The starting design is an antibody Fv modelled against a DNA polymerase from Alicyclobacillaceae, possibly just one domain of it.

Target: MNQKILDKRYRIYDIAKKYEAKNIRIFGSQLRGSERQNSDIDLIVEFGEPNLLDRIRMKHDLEEELGMSVDLLTDDSLHPLLRDEILSEAKPL

Starting design: VH: EVQLVESGGSVVQPGRALRLSCAASGITYGLSAMYWVRQAPGKGLEWLGVILLSTGKIYYADSVKGRFTISRDNSKNTLYLQMNSLRIEDTAVYYCAKLTLNFGTTRHLSDVWGQGTTVTVSS VL: QSVLTQPRSVSGSPGQSVTISCTGTSSDFGDLDYASWYQQHPGKAPKFMIYDVSKRPSGVPDRFSGSKSGNTASLIISGLQAEDEADYYCSSVNQSATMVFGGGTQLTVL

This is the structural model for those sequences.
């Protein structure tokens, strides 16, 4: 897992709390340590209530905090053919 | 680069069995599923089933469930389709495909297909 | 009878634009958020052209684009060229990891 993301995990938790997001998981290149320059951060979260605006705001807050592009996903927004594969790989932040 | 080569297609009589192979080569960095599709002469594409490569979960189309079995051999990087109780309507070109969620600079999908192997079921 | 409905054929002249539609008519596959498009020339395997409604795989020209409105996905081909003459299939996936294809559309370039 990318050390920069680990070093900022409590900041990420604070941002998630602001938007009532929980069960924050990471997957993809940042988890695998195979990231390249400008690789996205792939995060999966659970929201208590659906709110598109809060999802957009949380994404922007995370990008500003991390200085990296963030792809913020929910379990039901994952590609159906690959959902189980993604969820089996993902690790809690 | 991923390449897929199907083999095992032949002419067989109804009621017989046949096993198709899909040899995969090349390296992927990502999460993958492999699946089978067939195309009867002059007809469209028909999805048959999929295997998820990390979890090993397998899903089948209703039209072949119970007659066709998907399996793989990790040591040979080969996907199989076991077809039992073959019928005339199973006559088709059979393709294998590999869908990969790649984690490079940006997350993206690739979907690579083989050139197909022909199965003809006739009396 | 396909659960994804495509027109049987479309045609266009070189340099023009054509649109191929794909409509989901069943509750299982009417959600086209993961629609994909494939191009198939005669005697060849299908080629992956569009995924997730509007994204292009590497190597696909930007004159191919996709969109969705309601339960209908569209493949748009602008700047039509002779080599675009082929069959085109849409596909959809459902929440039970099952995939289906549309019946296919034959594109003729005249």
């Amino acid at each position: 897992m990318n050390q920069k993301i680990l070093d900022k995990r409590y900041r990420i938790y604070d941002i998630a709390k602001k938007y009532e997001a929980k069960n924050i998981r990471i997957f993809g290149s940042q988890l695998r340590g195979s990231e390249r320059q400008n690789s996205d951060i792939d995060l999966i979260v659970e929201f208590g209530e659906p709110n598109l605006l809060d999802r957009i705001r949380m994404k922007h807050d995370l990008e500003e905090e991390l200085g990296m592009s963030v792809d913020l996903l929910t379990d039901d927004s994952l590609h159906p053919l690959l959902r189980d594969e993604i969820l089996s790989e993902a690790k809690p932040l | 680069e991923v390449q897929l080569v199907e083999s095992g297609g032949s002419v067989v009589q109804p009621g017989r069995a046949l096993r198709l192979s899909c040899a995969a080569s090349g390296i992927t960095y990502g999460l993958s599923a492999m699946y089978w599709v067939r195309q009867a002469p002059g007809k469209g594409l028909e999805w048959l089933g999929v295997i998820l490569l990390s979890t090993g979960k397998i899903y089948y189309a209703d039209s072949v469930k119970g007659r066709f079995t998907i399996s793989r051999d990790n040591s040979k990087n080969t996907l199989y389709l076991q077809m039992n109780s073959l019928r005339i309507e199973d006559t088709a070109v059979y393709y294998c495909a590999k869908l990969t969620l790649n984690f490079g600079t940006t997350r993206h999908l690739s979907d690579v297909w083989g050139q197909g192997t022909t199965v003809t079921v006739s009396s | 009878q396909s659960v994804l409905t495509q027109p049987r054929s479309v045609s266009g002249s070189p340099g023009q634009s054509v649109t191929i539609s794909c409509t989901g008519t069943s509750s299982d596959f009417g959600d086209l958020d993961y629609a994909s498009w494939y191009q198939q020339h005669p005697g060849k395997a299908p080629k992956f052209m569009i995924y997730d409604v509007s994204k292009r795989p590497s190597g696909v020209p930007d004159r191919f684009s996709g969109s969705k409105s309601g339960n209908t996905a569209s493949l748009i081909i602008s700047g039509l060229q002779a080599e675009d003459e082929a069959d085109y299939y849409c596909s959809s996936v459902n929440q039970s990891a099952t995939m289906v294809f549309g019946g296919g559309t034959q594109l003729t370039v005249l």

Every effect on binding described here, like every structure, is computed rather than measured. Numbering runs sequentially along each chain. Binder residues are marked VH or VL, and unmarked residues are the target's.

CDR-H1 and CDR-H2 lie against an acidic helix carrying Asp84, Glu85, Ile86 and Glu89. CDR-H3 reaches from Leu81 and Leu82 across to Phe27, with VH Arg107 forming salt bridges to Asp42 and Asp71. VL covers the loop around His79 and Pro80. Each variant is made from, and compared with, the best design so far, called the baseline.

## Variant 1: three loops

Q: What happens with VH Thr55Arg/Leu99His/Leu109His and VL Gln95Phe? VH Thr55 hydrogen-bonds to Glu85, VH Leu99 packs against Leu81 and Leu82, VH Leu109 grazes His79 and Leu82, and VL Gln95 hydrogen-bonds to Arg83.

A: The variant comes out behind in the prediction, with no reliable placement on the target. Polar histidines may suit the leucine patch poorly, but no single swap can be blamed.

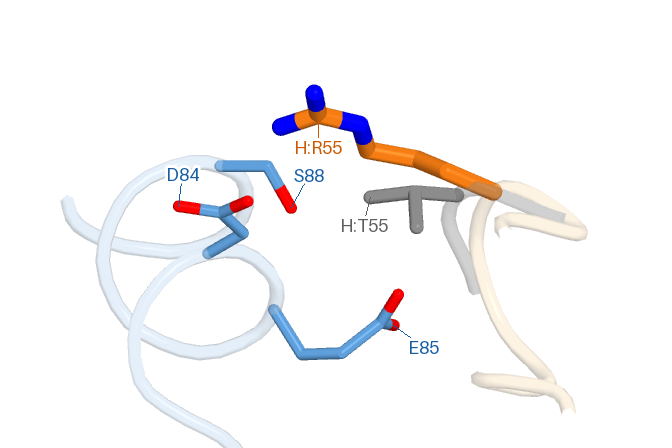
VH Thr55Arg near Asp84, Glu85 and Ser88, with the old side chain gray, the new one orange and target residues blue. Throughout, dashed lines are the polar contacts of just the one model drawn; the text follows the consensus of the predictions, so the two can differ.

## Variant 2: VL 98

Q: VL Thr98 has no steady target contact. What does Thr98Leu do?

A: The prediction is about level. Leucine finds no lasting partner either, so its extra hydrophobic surface probably goes unused.

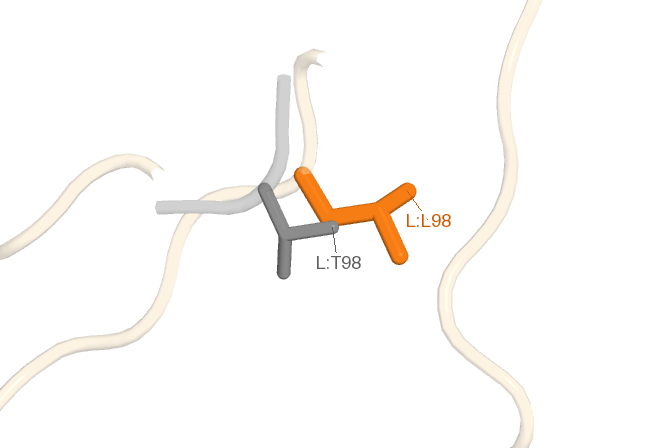
VL Thr98Leu, with no target residue close enough to draw.

## Variant 3: VL 34

Q: VL Tyr34 hydrogen-bonds to the backbone of Ser77 and Leu78 and packs against Leu78, His79 and Pro80. How does Tyr34Phe fare?

A: It comes out ahead in the prediction and becomes the baseline. Phenylalanine gives up the hydrogen bonds but packs along the whole stretch from Ser77 to Pro80. The ring seems to matter more than the hydroxyl, whose bonds may not repay the cost of shedding water.

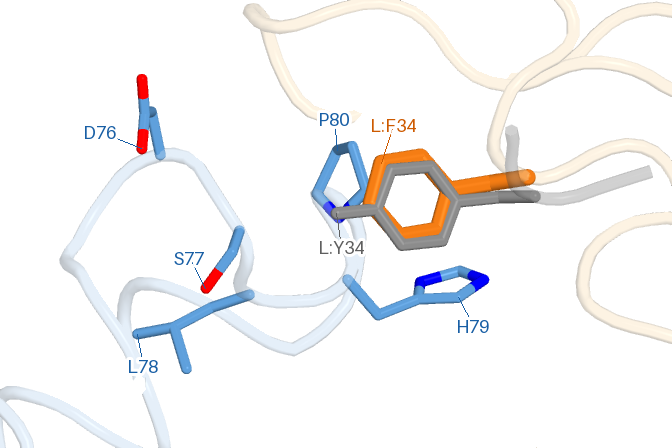
VL Tyr34Phe beside target residues Asp76 through Pro80.

## Variant 4: CDR-H3 and CDR-L1

Q: VH Phe103 rests on Phe27, Gly28, Ser29 and Arg32, VH Gly104 brushes Ser39, and VH Thr105 now lies against Asn38. What follows from VH Phe103Val/Gly104Leu/Thr105Leu, with VL Phe34Leu at the Ser77–Pro80 stretch?

A: This lands far behind in the prediction, and its position is uncertain. Two packing rings and a flexible glycine disappear together, and any of these losses could contribute.

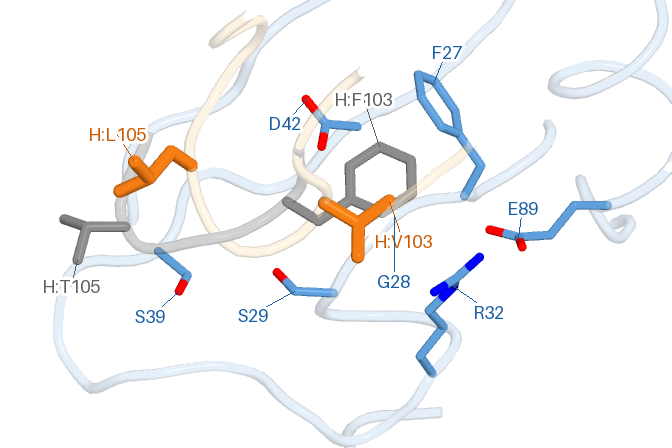
VH Phe103Val/Thr105Leu, laid onto the earlier design's pose, near Phe27, Arg32 and Ser39.

## Variant 5: VH 101

Q: VH Leu101 packs against Ile86. What about Leu101Phe?

A: The prediction puts it behind, without a trustworthy pose. Both side chains are hydrophobic, so shape is the likely issue: a broad, rigid ring may not fit where leucine does.

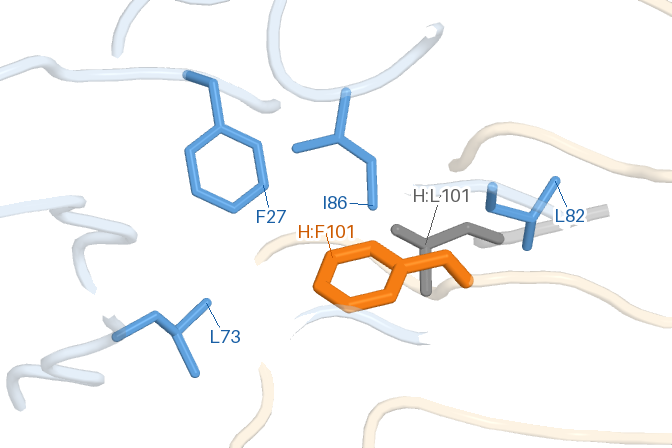
VH Leu101Phe among Phe27, Leu73, Leu82 and Ile86.

## Variant 6: VH 105

Q: VH Thr105 leans on Asn38. How does Thr105Asn compare?

A: It comes out roughly even in the prediction. Asparagine packs against Arg36 instead, and VH Thr55 picks up contact with Asp84. One peripheral contact apparently substitutes for another, and the baseline stays.

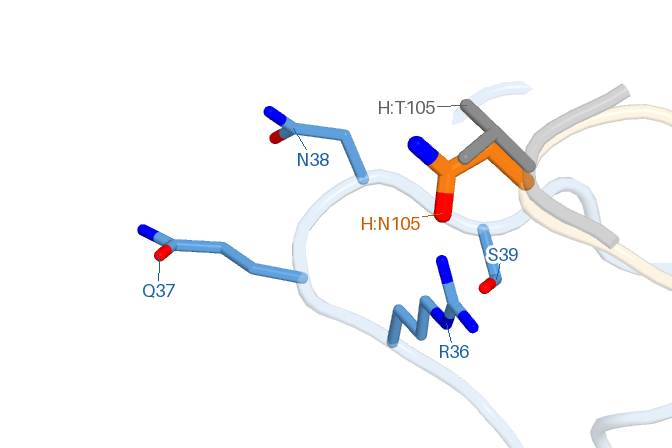
VH Thr105Asn near Arg36, Gln37, Asn38 and Ser39.

## Variant 7: both chains

Q: VH Ser54 and VH Thr55 hydrogen-bond to Glu85, VH Leu101 meets Ile86, and VL Phe34 covers Ser77 through Pro80. Where do VH Ser54Arg/Thr55Asn/Leu101Ile and VL Phe34Lys leave the design?

A: Far behind in the prediction, with no dependable arrangement of the complex. Replacing a packing ring with a charged chain is one plausible cause, but the swaps cannot be separated here.

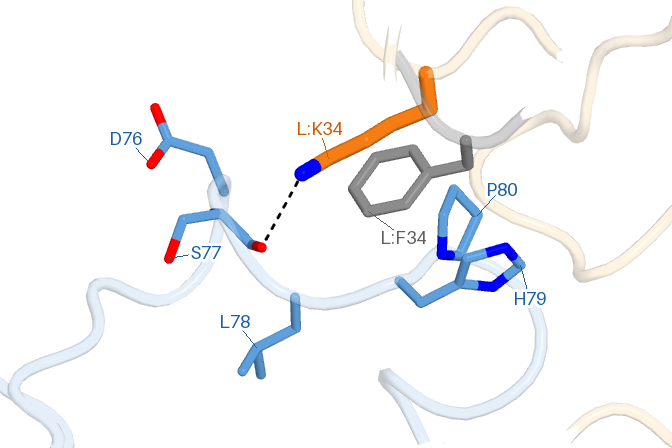
VL Phe34Lys facing Asp76 through Pro80.

## Variant 8: VH 105

Q: What if VH Thr105, against Asn38, is trimmed by Thr105Ala?

A: The predicted standing hardly moves. Alanine only skims Asn38, Ser39 and Asp40. With threonine, asparagine and alanine faring alike, this side chain probably contributes little.

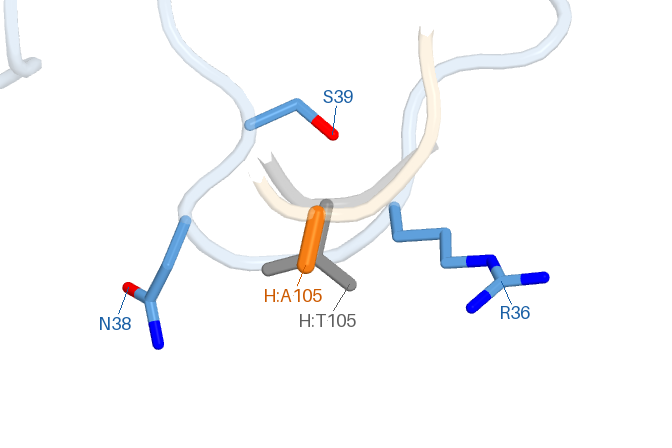
VH Thr105Ala near Arg36, Asn38 and Ser39.

## Variant 9: VL 34

Q: VL Phe34 lies along Ser77, Leu78, His79 and Pro80. What does Phe34Ile do alone?

A: It falls far behind in the prediction, and no convincing pose emerges. Hydrophobicity alone seems insufficient, since branched isoleucine cannot offer the loop a flat face. The loss of this ring may also have hurt variants 4 and 7.

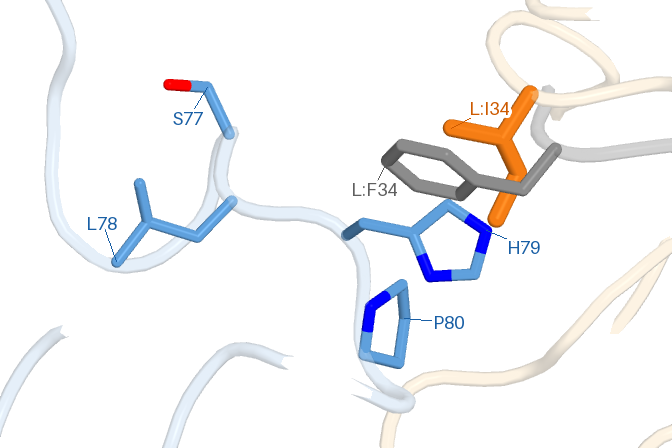
VL Phe34Ile beside Ser77, Leu78, His79 and Pro80.

## Variant 10: VH 99

Q: VH Leu99 contacts Leu81 and Leu82. What is the effect of Leu99Ala?

A: The prediction leaves it far behind and cannot place it with confidence. Alanine is probably too short to reach the two leucines, leaving a gap in a hydrophobic cluster.

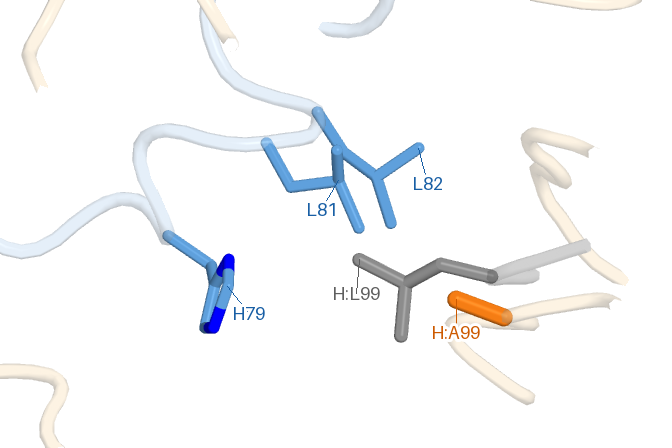
VH Leu99Ala near His79, Leu81 and Leu82.

## Variant 11: VH 30

Q: VH Gly30 just brushes Arg32. How does Gly30Arg fare?

A: It draws about level in the prediction. Arginine approaches Glu85 and Glu89 without forming a salt bridge, while VH Thr55 gains contact with Asp84 and VH Phe103 loses Ser29. Merely bringing a positive charge near the acidic helix appears to add little.

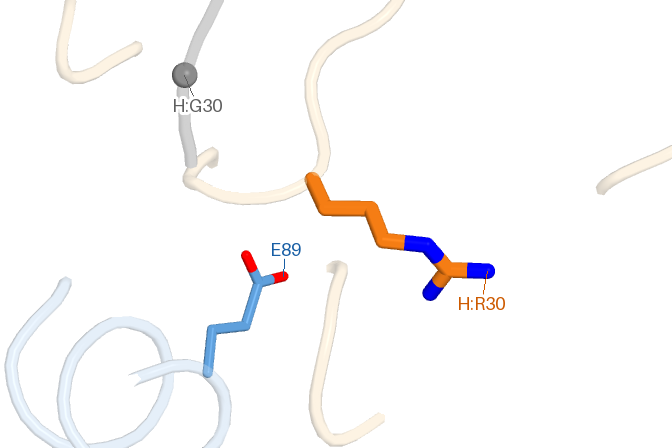
VH Gly30Arg near Glu89, with the old binder laid onto the new pose.

## Variant 12: VL 52

Q: VL Asp52 has only a glancing contact with His79. What comes of Asp52Glu?

A: There is little predicted change. Glutamate keeps the charge and, despite its length, touches His79 just as lightly.

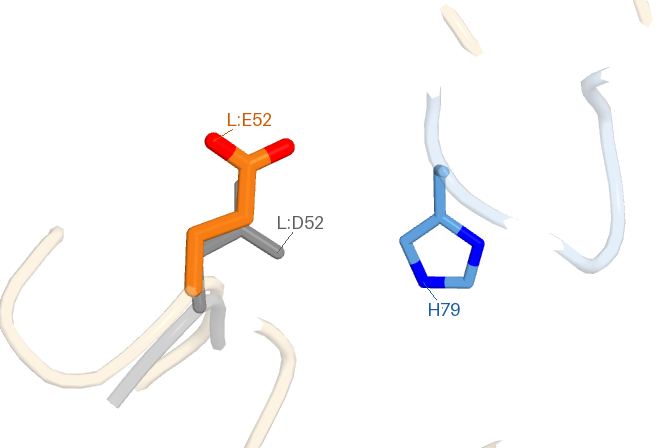
VL Asp52Glu beside His79.

## Variant 13: VH 55

Q: VH Thr55 packs against Glu85 and hydrogen-bonds to it through both backbone and side chain. What happens with Thr55Val?

A: The variant comes out far ahead in the prediction and is the new baseline. Valine, nearly the same shape, keeps the backbone bond and packs against both Asp84 and Glu85. Acidic residues have nonpolar carbons too, and a methyl may sit against them more comfortably than a hydroxyl does.

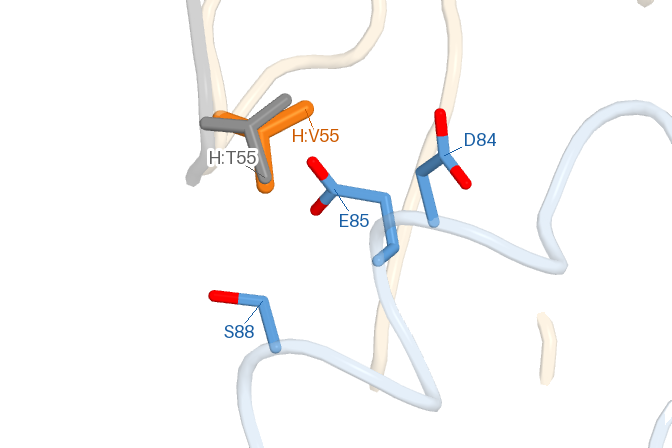
VH Thr55Val near Asp84, Glu85 and Ser88.

## Variant 14: VH 106

Q: VH Thr106 grazes Asp40. How does the same exchange, Thr106Val, play out here?

A: The two designs are about even in the prediction. Valine makes no steady contact, which suggests that the added methyl needs a surface to pack against.

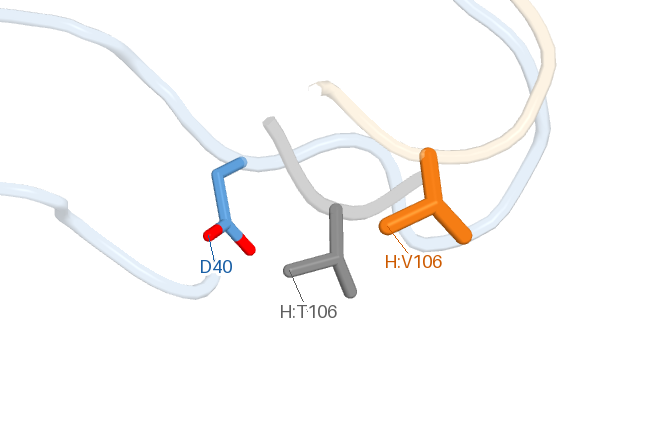
VH Thr106Val near Asp40.

## Variant 15: VH 57

Q: VH Lys57 forms a salt bridge with Asp84. What does Lys57Asn change?

A: In the prediction, very little, so lysine stays. Asparagine hydrogen-bonds to Asp84, and VL Gln95 loses its hydrogen bond to Arg83. A neutral donor apparently serves Asp84 about as well as a charged one.

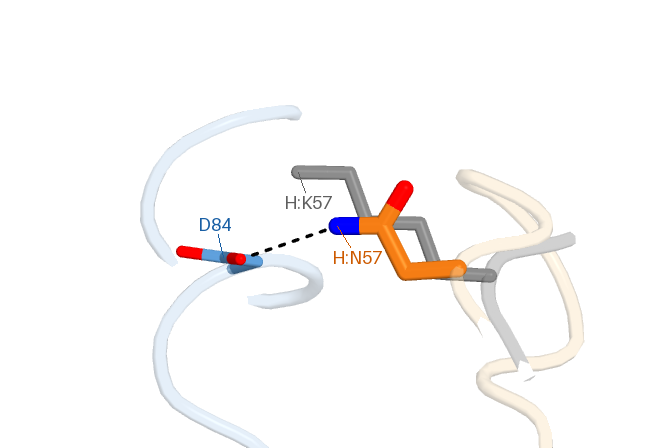
VH Lys57Asn beside Asp84.

## Variant 16: three loops

Q: VH Leu31 packs against Glu85, Ile86 and Glu89, VH Leu52 against Glu85, and VL Phe34 against Ser77 through Pro80, while VH Ser54 has a backbone hydrogen bond to Glu85. What results from VH Leu31Pro/Leu52Ser/Ser54Arg and VL Phe34His?

A: Together they come out ahead in the prediction, and all are carried into the baseline. VH Pro31 and VH Ser52 retain the earlier partners. VH Arg54 keeps the backbone bond, packs against Glu85 and forms a salt bridge with Glu89, though it sits near the like-charged Arg32. VL His34 preserves a flat ring against His79 and Pro80 and hydrogen-bonds to the Ser77 backbone.

Elsewhere, VH Tyr29 and VH Leu53 gain backbone hydrogen bonds to Arg32 and Glu85 respectively, and VH Tyr59 regains its bond to Asp84. The richer polar network may explain the gain, but no swap earns the credit alone. VH Ser54Arg also appeared in variant 7, a reminder that a group's outcome does not judge each member.

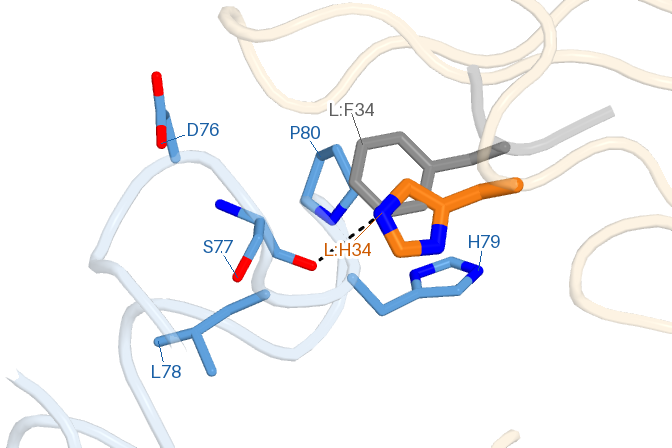
VL Phe34His alongside Asp76 through Pro80.

## Variant 17: VH 55

Q: VH Val55 packs against Asp84 and Glu85, with a backbone hydrogen bond to the latter. How does Val55Asp compare?

A: It comes out behind in the prediction. Aspartate sits close to both acidic residues, VH Ser52 loses its packing against Glu85, and VH Leu53 loses its backbone bond there. Charge repulsion probably loosens the loop's hold on the helix.

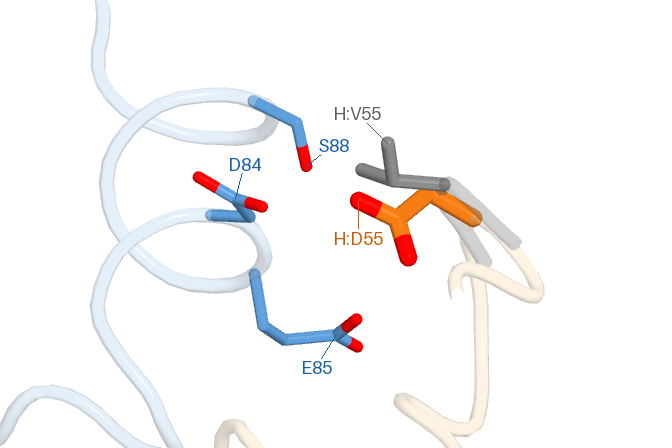
VH Val55Asp near Asp84, Glu85 and Ser88.

## What this target wants

The best design overall is variant 16, carrying VH Leu31Pro/Leu52Ser/Ser54Arg/Thr55Val and VL Tyr34His. It comes out far ahead of the start in the prediction, with a confidently modelled interface.

Final design: VH: EVQLVESGGSVVQPGRALRLSCAASGITYGPSAMYWVRQAPGKGLEWLGVISLRVGKIYYADSVKGRFTISRDNSKNTLYLQMNSLRIEDTAVYYCAKLTLNFGTTRHLSDVWGQGTTVTVSS VL: QSVLTQPRSVSGSPGQSVTISCTGTSSDFGDLDHASWYQQHPGKAPKFMIYDVSKRPSGVPDRFSGSKSGNTASLIISGLQAEDEADYYCSSVNQSATMVFGGGTQLTVL

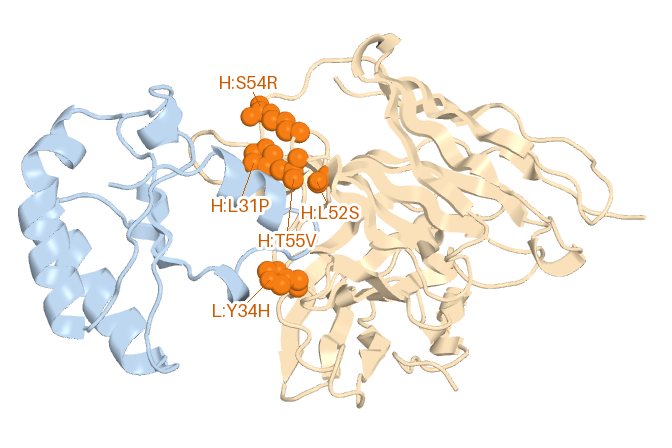
The whole final complex, with the target pale blue, the binder pale orange and side chains that differ from the start as orange spheres.

At the acidic helix, the predictions favor backbone hydrogen bonds from CDR-H2 to Glu85, a compact nonpolar valine at VH 55, and a hydrogen-bond donor for Asp84 at VH 57. VH Arg54 pairs with Glu89, though it is supported only as part of a group.

They also favor a flat ring at VL 34 against His79 and Pro80, leucine at VH 99 against Leu81 and Leu82, and leucine at VH 101 against Ile86. VH Phe103 on Phe27 and the VH Arg107 salt bridges persist in the final model, but neither is tested alone. Swaps at VH 30, 105 and 106 and VL 52 and 98 make little predicted difference.

The predictions argue against a negative charge at VH 55, shrinking VH 99 to alanine, enlarging VH 101 to phenylalanine, and trading the VL 34 ring for a branched aliphatic side chain.